# Fitting a minibinder to 2-C-methyl-D-erythritol 2,4-cyclodiphosphate synthase

A tryptophan sits on a helix of our target, 2-C-methyl-D-erythritol 2,4-cyclodiphosphate synthase, with aromatic neighbours on one side and charged residues on the other.

Here is the target: MLDNLRIGLGTDAHAFGEASGPIWVGGVQVEHSRNLDGHSDADVLVHALVDALLGALNMGDIGEHFPSSDPQWKGAPSLDFLAWTRDQLEKRGAKILSVDSAIMAQEPRMKPYIGSIRQKLSECLRIEASRVSVKSTTTDYLGFVGRKEGIAAQAVCLLALPEAKKS

And here is our starting minibinder, 82 residues long: SAERERRRKALAREAYEEIVELERQGASLDELKELMRERARGMSPREARLFIADVIDNAFEARDRSAFQALLKVQRALLAEQ

Predicted complex (target, then binder):
């Protein structure tokens, strides 16, 4: 019964760049004075979530499937990677039971966007919004997040894989 | 079954090749969507989702970013019609 459960964990961080914002977090545009550096749209939360889901499937991480060294992904929307990952789940019969996540940012302030982020992620994954939890926190000015050098995210998922059938 | 999976993957490969040709001819997103709807005709909703996912995987394996992105947009549109 419980043998079909899988936990996945993902983390990601992106530095602020030299251009003006906005930035993408969780598939939503967030107002900010600076952009994020990255090869795709640098969506730190979507990347962490992709890593969590791939990890639970034992499929490695986002970089194994969408390498940053590959110019074809430059500028690509990170929700494309999430949609592809969702399809990998469906092809394997995996169900997402729960997603929890945290955005670590000193700035910009994330609270106004949490609801939209939950909606966007649940829509992309085709699961109930009640299964997707998104939170934000600062690091109280500690570390690279606190020094406003960039932002980070963490995501955790719980999957149910198909139960093995007797043959 | 393994036979149904092999057949679905074969149909998806053929559909991907058609998508590539339509894109070369300058087809619109709506035209690509209609092709996918036609090729999924007669499938259950779950079979159609798996079929479309397989077409997208063909673009992914071929490193065809244009088709990959177009097919994801088509997929989103078709899912919204449910």
């Amino acid at each position: 019964m419980l043998d079909n459960l899988r936990i996945g964990l993902g983390t990601d961080a992106h530095a602020f760049g030299e251009a003006s914002g906005p930035i993408w977090v969780g598939g939503v545009q967030v107002e900010h004075s600076r952009n994020l550096d990255g090869h795709s749209d640098a969506d730190v939360l979507v990347h962490a979530l992709v890593d969590a889901l791939l990890g639970a499937l034992n499929m490695g991480d986002i970089g194994e499937h969408f390498p940053s060294s590959d110019p074809q992904w430059k500028g690509a929307p990170s929700l494309d990677f999430l949609a592809w990952t969702r399809d990998q789940l469906e092809k394997r019969g995996a169900k997402i039971l729960s997603v929890d996540s945290a955005i670590m940012a000193q700035e910009p302030r994330m609270k106004p966007y949490i609801g939209s982020i939950r909606q966007k992620l649940s829509e992309c994954l085709r699961i109930e919004a009640s299964r997707v939890s998104v939170k934000s926190t600062t690091t109280d000015y500690l570390g690279f997040v606190g020094r406003k050098e960039g932002i980070a995210a963490q995501a955790v998922c719980l999957l149910a894989l198909p139960e093995a059938k007797k043959s | 079954s393994a036979e149904r999976e092999r057949r679905r993957k074969a149909l998806a490969r053929e559909a991907y090749e058609e998508i590539v040709e339509l894109e070369r001819q300058g087809a619109s997103l709506d035209e690509l969507k209609e092709l996918m709807r036609e090729r999924a005709r007669g499938m259950s909703p779950r079979e159609a989702r798996l079929f479309i996912a397989d077409v997208i995987d063909n673009a992914f394996e071929a490193r065809d970013r244009s088709a990959f992105q177009a097919l994801l947009k088509v997929q989103r549109a078709l899912l919204a019609e449910q």

That tryptophan is the target's Trp84, and the binder faces it with helices 3 and 4. Every structure and binding effect we discuss comes from computed models of the complex, with nothing measured. All replacements are in the binder, and each variant is compared with the running best.

## 1. Positions 76 and 79

With aspartate in place of Arg76 and arginine in place of Leu79, both on helix 4, the complex is predicted to be more stable. Arg76 only grazes the target's Asp80, whereas Asp76 forms a salt bridge with its Arg126. Arg79 rests against that same arginine, as the leucine does, so the bridge may offset the like charges. Binder Gln69 also gains a hydrogen bond to target Asp80. We carry both replacements forward.

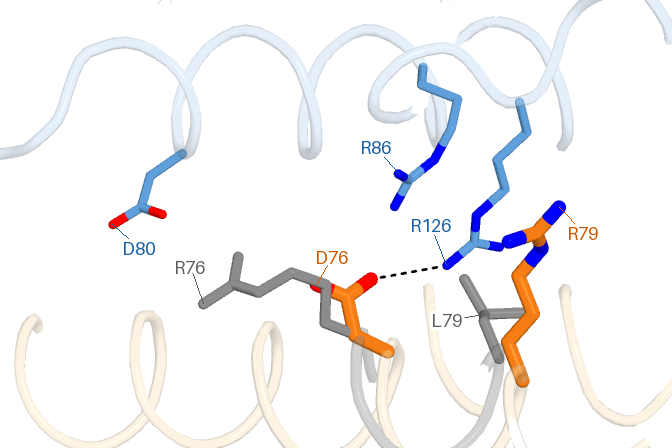
Aspartate in place of Arg76 and arginine in place of Leu79, with old side chains gray, new ones orange, and target Asp80, Arg86 and Arg126 blue. In every panel, a dashed line is a polar contact in that particular model; the text goes by what most predictions agree on, which may be fewer bonds.

## 2. Positions 63 and 64

If the binder takes on glutamine in place of Arg63 and phenylalanine in place of Asp64, its engagement is expected to be severely impaired. In this loop, Arg63 pairs with the target's Asp70, and Asp64 brushes its Gln72. The variant cannot be placed reliably, so blaming the lost charge pair is only an inference.

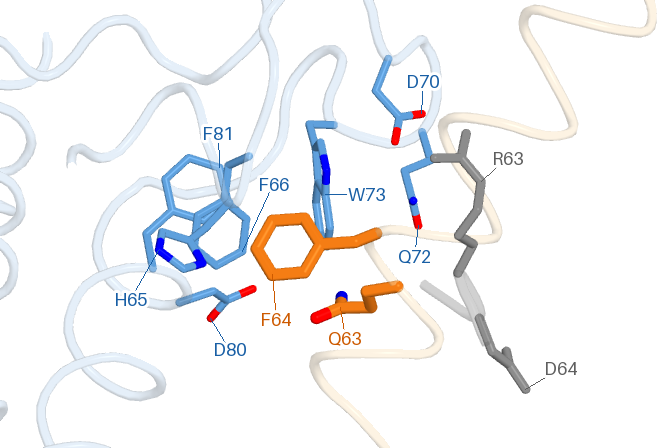
Glutamine in place of Arg63 and phenylalanine in place of Asp64, overlaid on the earlier pose near target Asp70 and Gln72.

## 3. Positions 57 and 68

Putting asparagine in place of Asp57 and histidine in place of Phe68 strongly disfavors predicted binding. Asp57, on helix 3, hydrogen-bonds to the target's Trp84 and Gln88 and pairs with its Lys91. Phe68, on helix 4, nestles against target Phe66, Trp73 and Trp84. A smaller, polar ring plausibly suits that cluster poorly, but no dependable pose emerges, and we cannot separate the replacements.

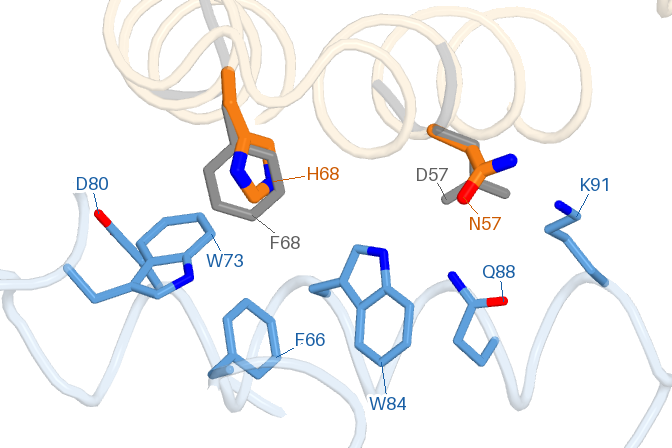
Asparagine in place of Asp57 and histidine in place of Phe68, overlaid on the earlier pose near target Phe66, Trp73, Trp84, Gln88 and Lys91.

## 4. Positions 65 and 79

With lysine in place of Arg65 and leucine in place of Arg79, the modelled complex is less stable. Arg65, on helix 4, hydrogen-bonds to the backbone of target Gln72 and Lys74. Lysine keeps those bonds but loses packing against target Trp73 and Ala76, perhaps for want of arginine's flat guanidinium group. Leu79 still leans on target Arg126.

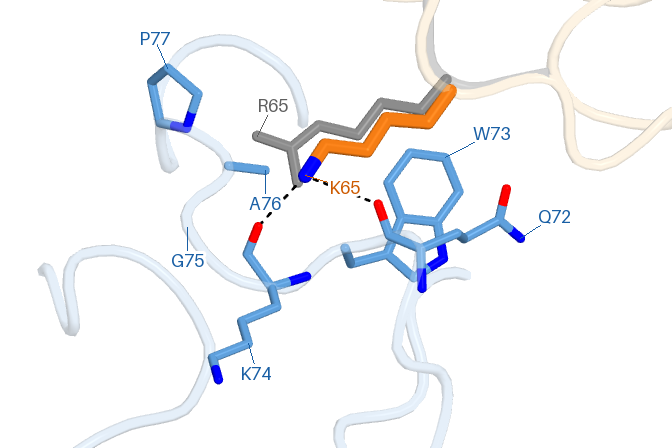
Lysine in place of Arg65, beside target Gln72 through Pro77.

## 5. Positions 46 and 68

Give the binder valine in place of Arg46 and aspartate in place of Phe68, and predicted engagement falls sharply. Arg46, on helix 3, hardly reaches the target's Glu90, while Phe68 occupies the aromatic cluster. Burying a carboxylate among rings is costly, which makes Asp68 the likelier cause, though we have no trustworthy pose to check.

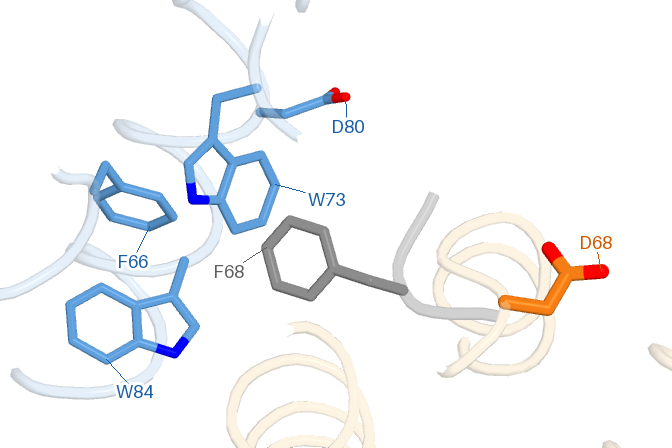
Aspartate in place of Phe68, overlaid on the earlier pose near target Phe66, Trp73, Asp80 and Trp84.

## 6. Positions 49 and 79

Leucine in place of Arg49, with lysine in place of Arg79, has a roughly neutral influence on predicted binding. Position 49, on helix 3, gives up its salt bridge and packing with target Glu90 and just skims Arg126. Lys79 still contacts that target arginine, without the close approach of like charges. Loss and relief may cancel, or both may be small. The running best stands.

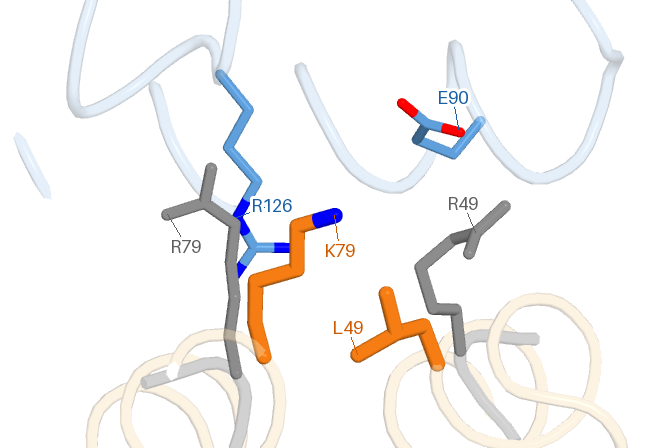
Leucine in place of Arg49 and lysine in place of Arg79, near target Glu90 and Arg126.

## 7. Positions 65 and 76

With tryptophan in place of Arg65 and asparagine in place of Asp76, the computed complex is less stable. Tryptophan preserves the packing along the target's loop but drops the hydrogen bond to its Lys74 backbone. Neutral Asn76 cannot keep the salt bridge to target Arg126. Either loss could be responsible.

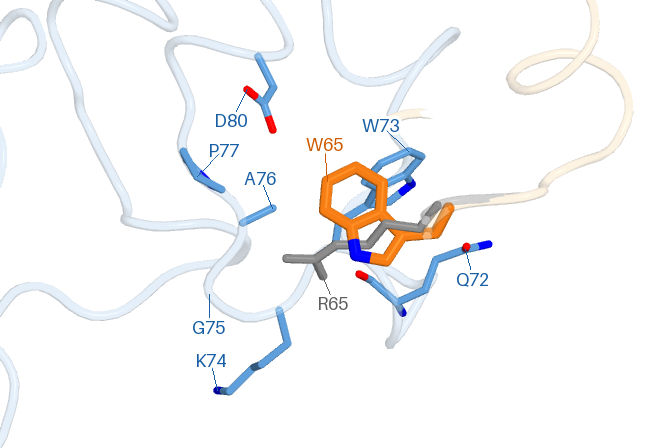
Tryptophan in place of Arg65, beside target Gln72 through Pro77 and Asp80.

## 8. Positions 56 and 64

If the binder takes on valine in place of Ile56 and glutamate in place of Asp64, its engagement is predicted to be impaired. Ile56, on helix 3, lightly touches target Trp84 and Asp87, while the shorter valine makes no lasting contact. Position 64 grazes target Gln72 either way. Such faint contacts don't explain the result.

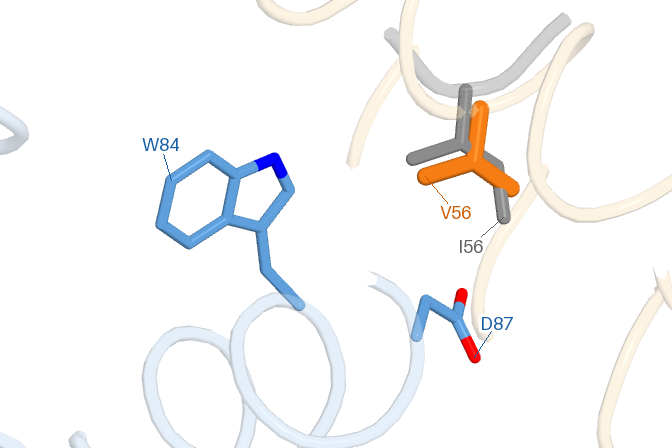
Valine in place of Ile56, near target Trp84 and Asp87.

## 9. Positions 56 and 75

Valine in place of Ile56, now with glutamate in place of Gln75, leaves predicted binding about the same. Gln75, on helix 4, hydrogen-bonds to target Arg86 and Asp87. Glutamate forms a salt bridge with the first but brings like charge near the second, possibly an even trade. Val56 brushes Asp87, while binder Leu72 gains contact with target Ala83 and binder Asp76 pairs with Arg86. We keep neither replacement.

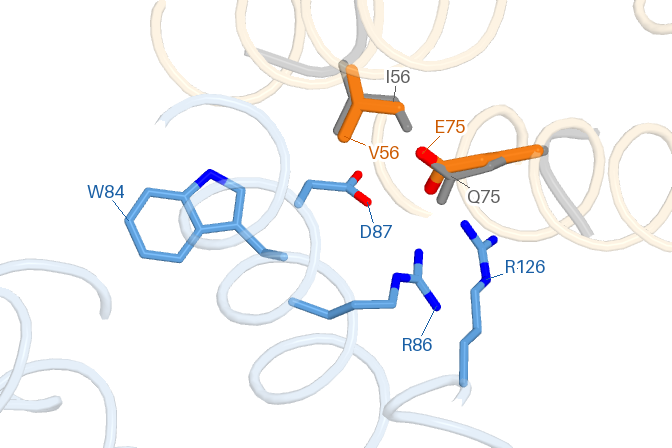
Valine in place of Ile56 and glutamate in place of Gln75, near target Trp84, Arg86 and Asp87.

## 10. Positions 9 and 60

With glutamate in place of Lys9 and valine in place of Phe60, the modelled complex is more stable. Position 9, on helix 1, has no persistent target contact before or after. Phe60, on helix 3, meets target His65, Phe66, Trp73 and Trp84, and valine here keeps only Phe66. Yet binder Phe68 now reaches target Asp80 and Phe81, so a smaller neighbour may let it settle in. The charge reversal could also contribute. Both replacements go forward.

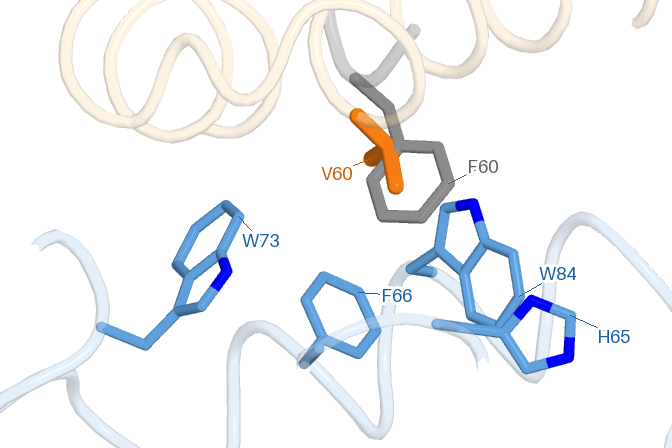
Valine in place of Phe60, near target His65, Phe66, Trp73 and Trp84.

## 11. Positions 50 and 65

Give the binder tyrosine in place of Leu50 and lysine in place of Arg65, and its engagement is expected to weaken. Tyrosine, on helix 3, lies against target Glu90 and Lys91 just as leucine does. Lys65 keeps its packing this time but loses hydrogen bonding to target Gln72. Lysine seems unable to supply everything arginine does at once.

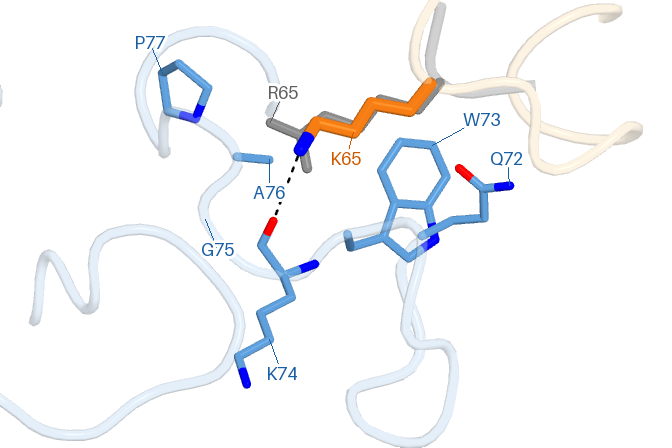
Lysine in place of Arg65, beside target Gln72 through Pro77.

## 12. Positions 53 and 57

Isoleucine in place of Ala53, with asparagine in place of Asp57, favors predicted binding. On helix 3, the larger Ile53 adds target Glu90 to its contacts with Asp87 and Lys91. Asn57 retains the hydrogen bonds to target Trp84 and Gln88 but releases Lys91, which now pairs with binder Glu9. Binder Arg49 and Leu50 stop packing against Glu90, and binder Phe68 leaves target Phe81. Both replacements join the running best. Asparagine's acceptance here suggests that histidine is the larger problem in variant 3.

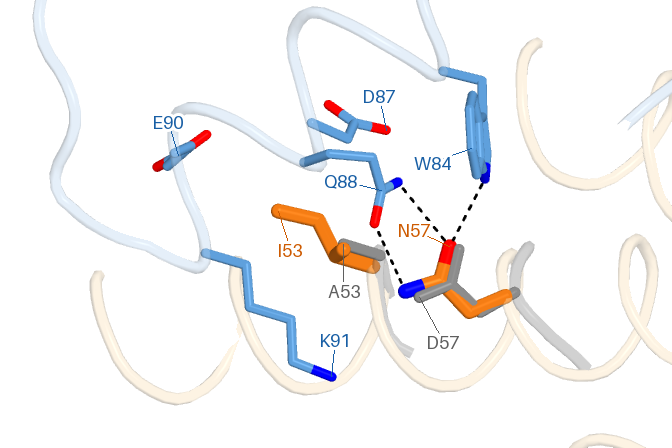
Isoleucine in place of Ala53 and asparagine in place of Asp57, near target Trp84, Asp87, Gln88, Glu90 and Lys91.

## 13. Positions 57 and 65

With serine in place of Asn57 and lysine in place of Arg65, the complex is predicted to be less stable. Serine appears too short to hydrogen-bond to target Trp84 and Gln88, and lysine again misses the target's Gln72 backbone. Binder Glu9 also loses its bridge to target Lys91, so several causes are possible.

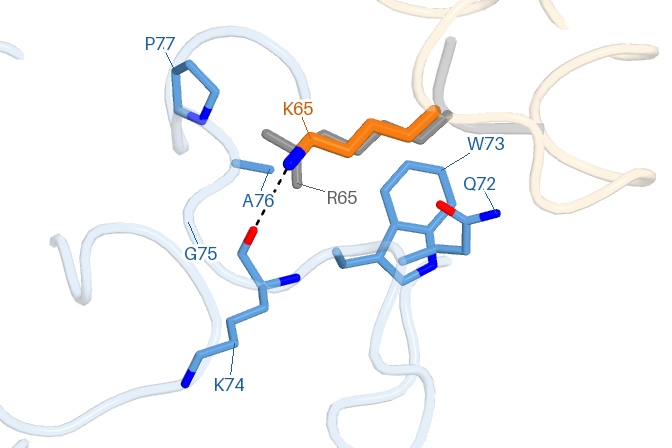
Lysine in place of Arg65, with target Gln72, Trp73, Lys74 and Ala76.

## 14. Positions 54 and 75

If the binder takes on glutamine in place of Asp54 and alanine in place of Gln75, its modelled engagement is greatly impaired. Asp54, on helix 3, pairs with target Lys91, and Gln75 bonds to target Arg86 and Asp87. Removing both the charge and the amide may loosen both helices, though the variant's placement is too uncertain to tell.

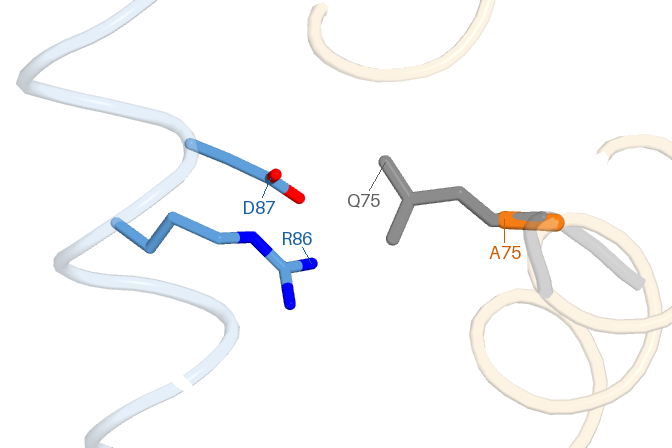
Alanine in place of Gln75, overlaid on the earlier pose near target Arg86 and Asp87.

## 15. Positions 63 and 72

Valine in place of Arg63, with methionine in place of Leu72, strongly disfavors predicted binding. The loop's salt bridge to target Asp70 disappears, as does Leu72's contact from helix 4 to target Asp80. The binder shifts, and its Glu9, Ile53 and Gln69 lose contacts too. Together with variant 2, this suggests Arg63 is an anchor, although neither variant isolates it.

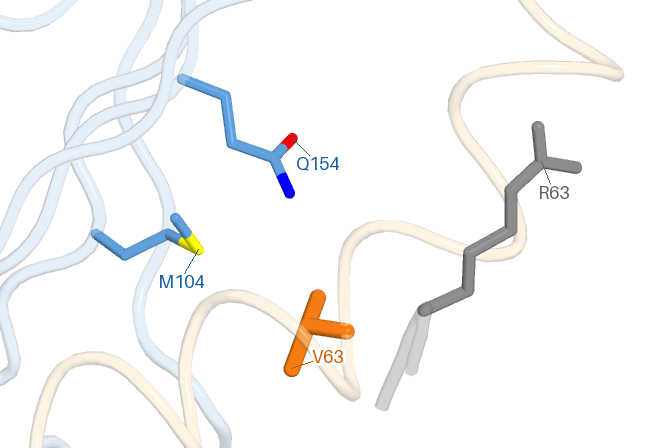
Valine in place of Arg63, with the old binder overlaid on the new pose, near target Met104 and Gln154.

## 16. Positions 49 and 65

With tyrosine in place of Arg49 and glutamine in place of Arg65, the computed complex is less stable. Tyr49 trades a salt bridge for packing against target Glu90 and a hydrogen bond to target Arg126. Binder Arg46 takes over that bridge, and binder Arg63 reaches target Pro67. Gln65, however, loses the bonds to the target's Gln72 and Lys74 backbone and the contact with its Ala76, which probably outweighs those gains.

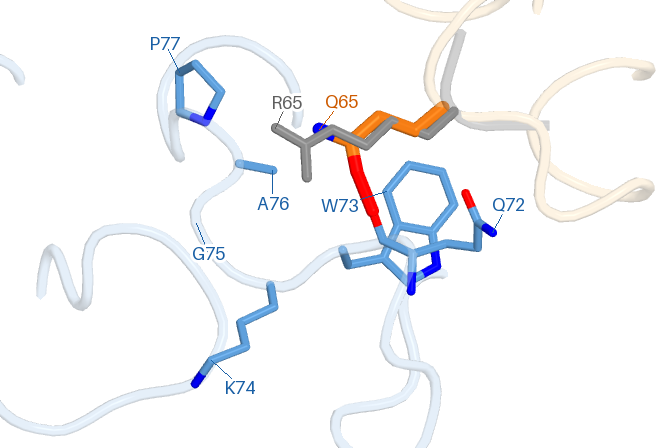
Glutamine in place of Arg65, beside target Gln72 through Pro77.

## What this target wants

Our overall best is variant 12, which includes the replacements from variants 1 and 10. Its interface is confidently modelled, and it is predicted to bind far better than the starting design.

Here is its sequence: SAERERRREALAREAYEEIVELERQGASLDELKELMRERARGMSPREARLFIIDVINNAVEARDRSAFQALLKVQDALRAEQ

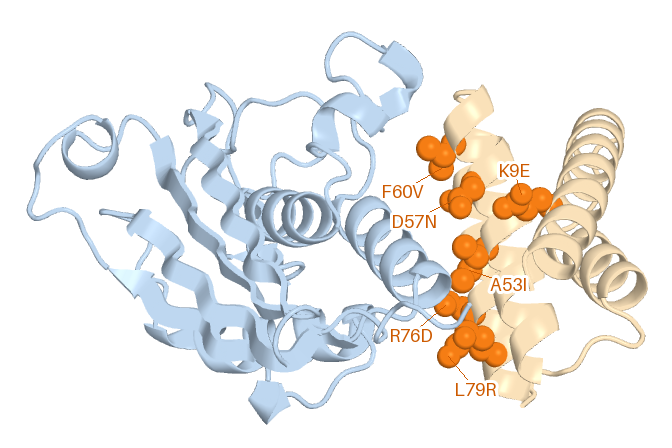
The whole final complex, with the target pale blue, the binder pale orange, and side chains that differ from the start as orange spheres.

Because the replacements come in pairs, our lessons about single positions are inferences. The predictions favor phenylalanine at binder position 68, against the target's Phe66, Trp73 and Trp84, with a compact valine nearby at 60. Along the target's loop, they favor arginine at 63 to pair with Asp70, and arginine at 65 to combine backbone hydrogen bonds with packing.

Along the target's helix, they favor isoleucine at 53, asparagine or aspartate at 57 to reach Trp84 and Gln88, and glutamine or glutamate at 75 to meet Arg86. Acidic side chains at 9 and 54 complement the target's Lys91, and another at 76 complements its Arg126. Positions 49 and 79 appear more forgiving.

The predictions argue against polar or charged replacements at 68, exchanging the arginine at 63 or 65, shortening 57 to serine, and removing the charge at 54 together with the amide at 75.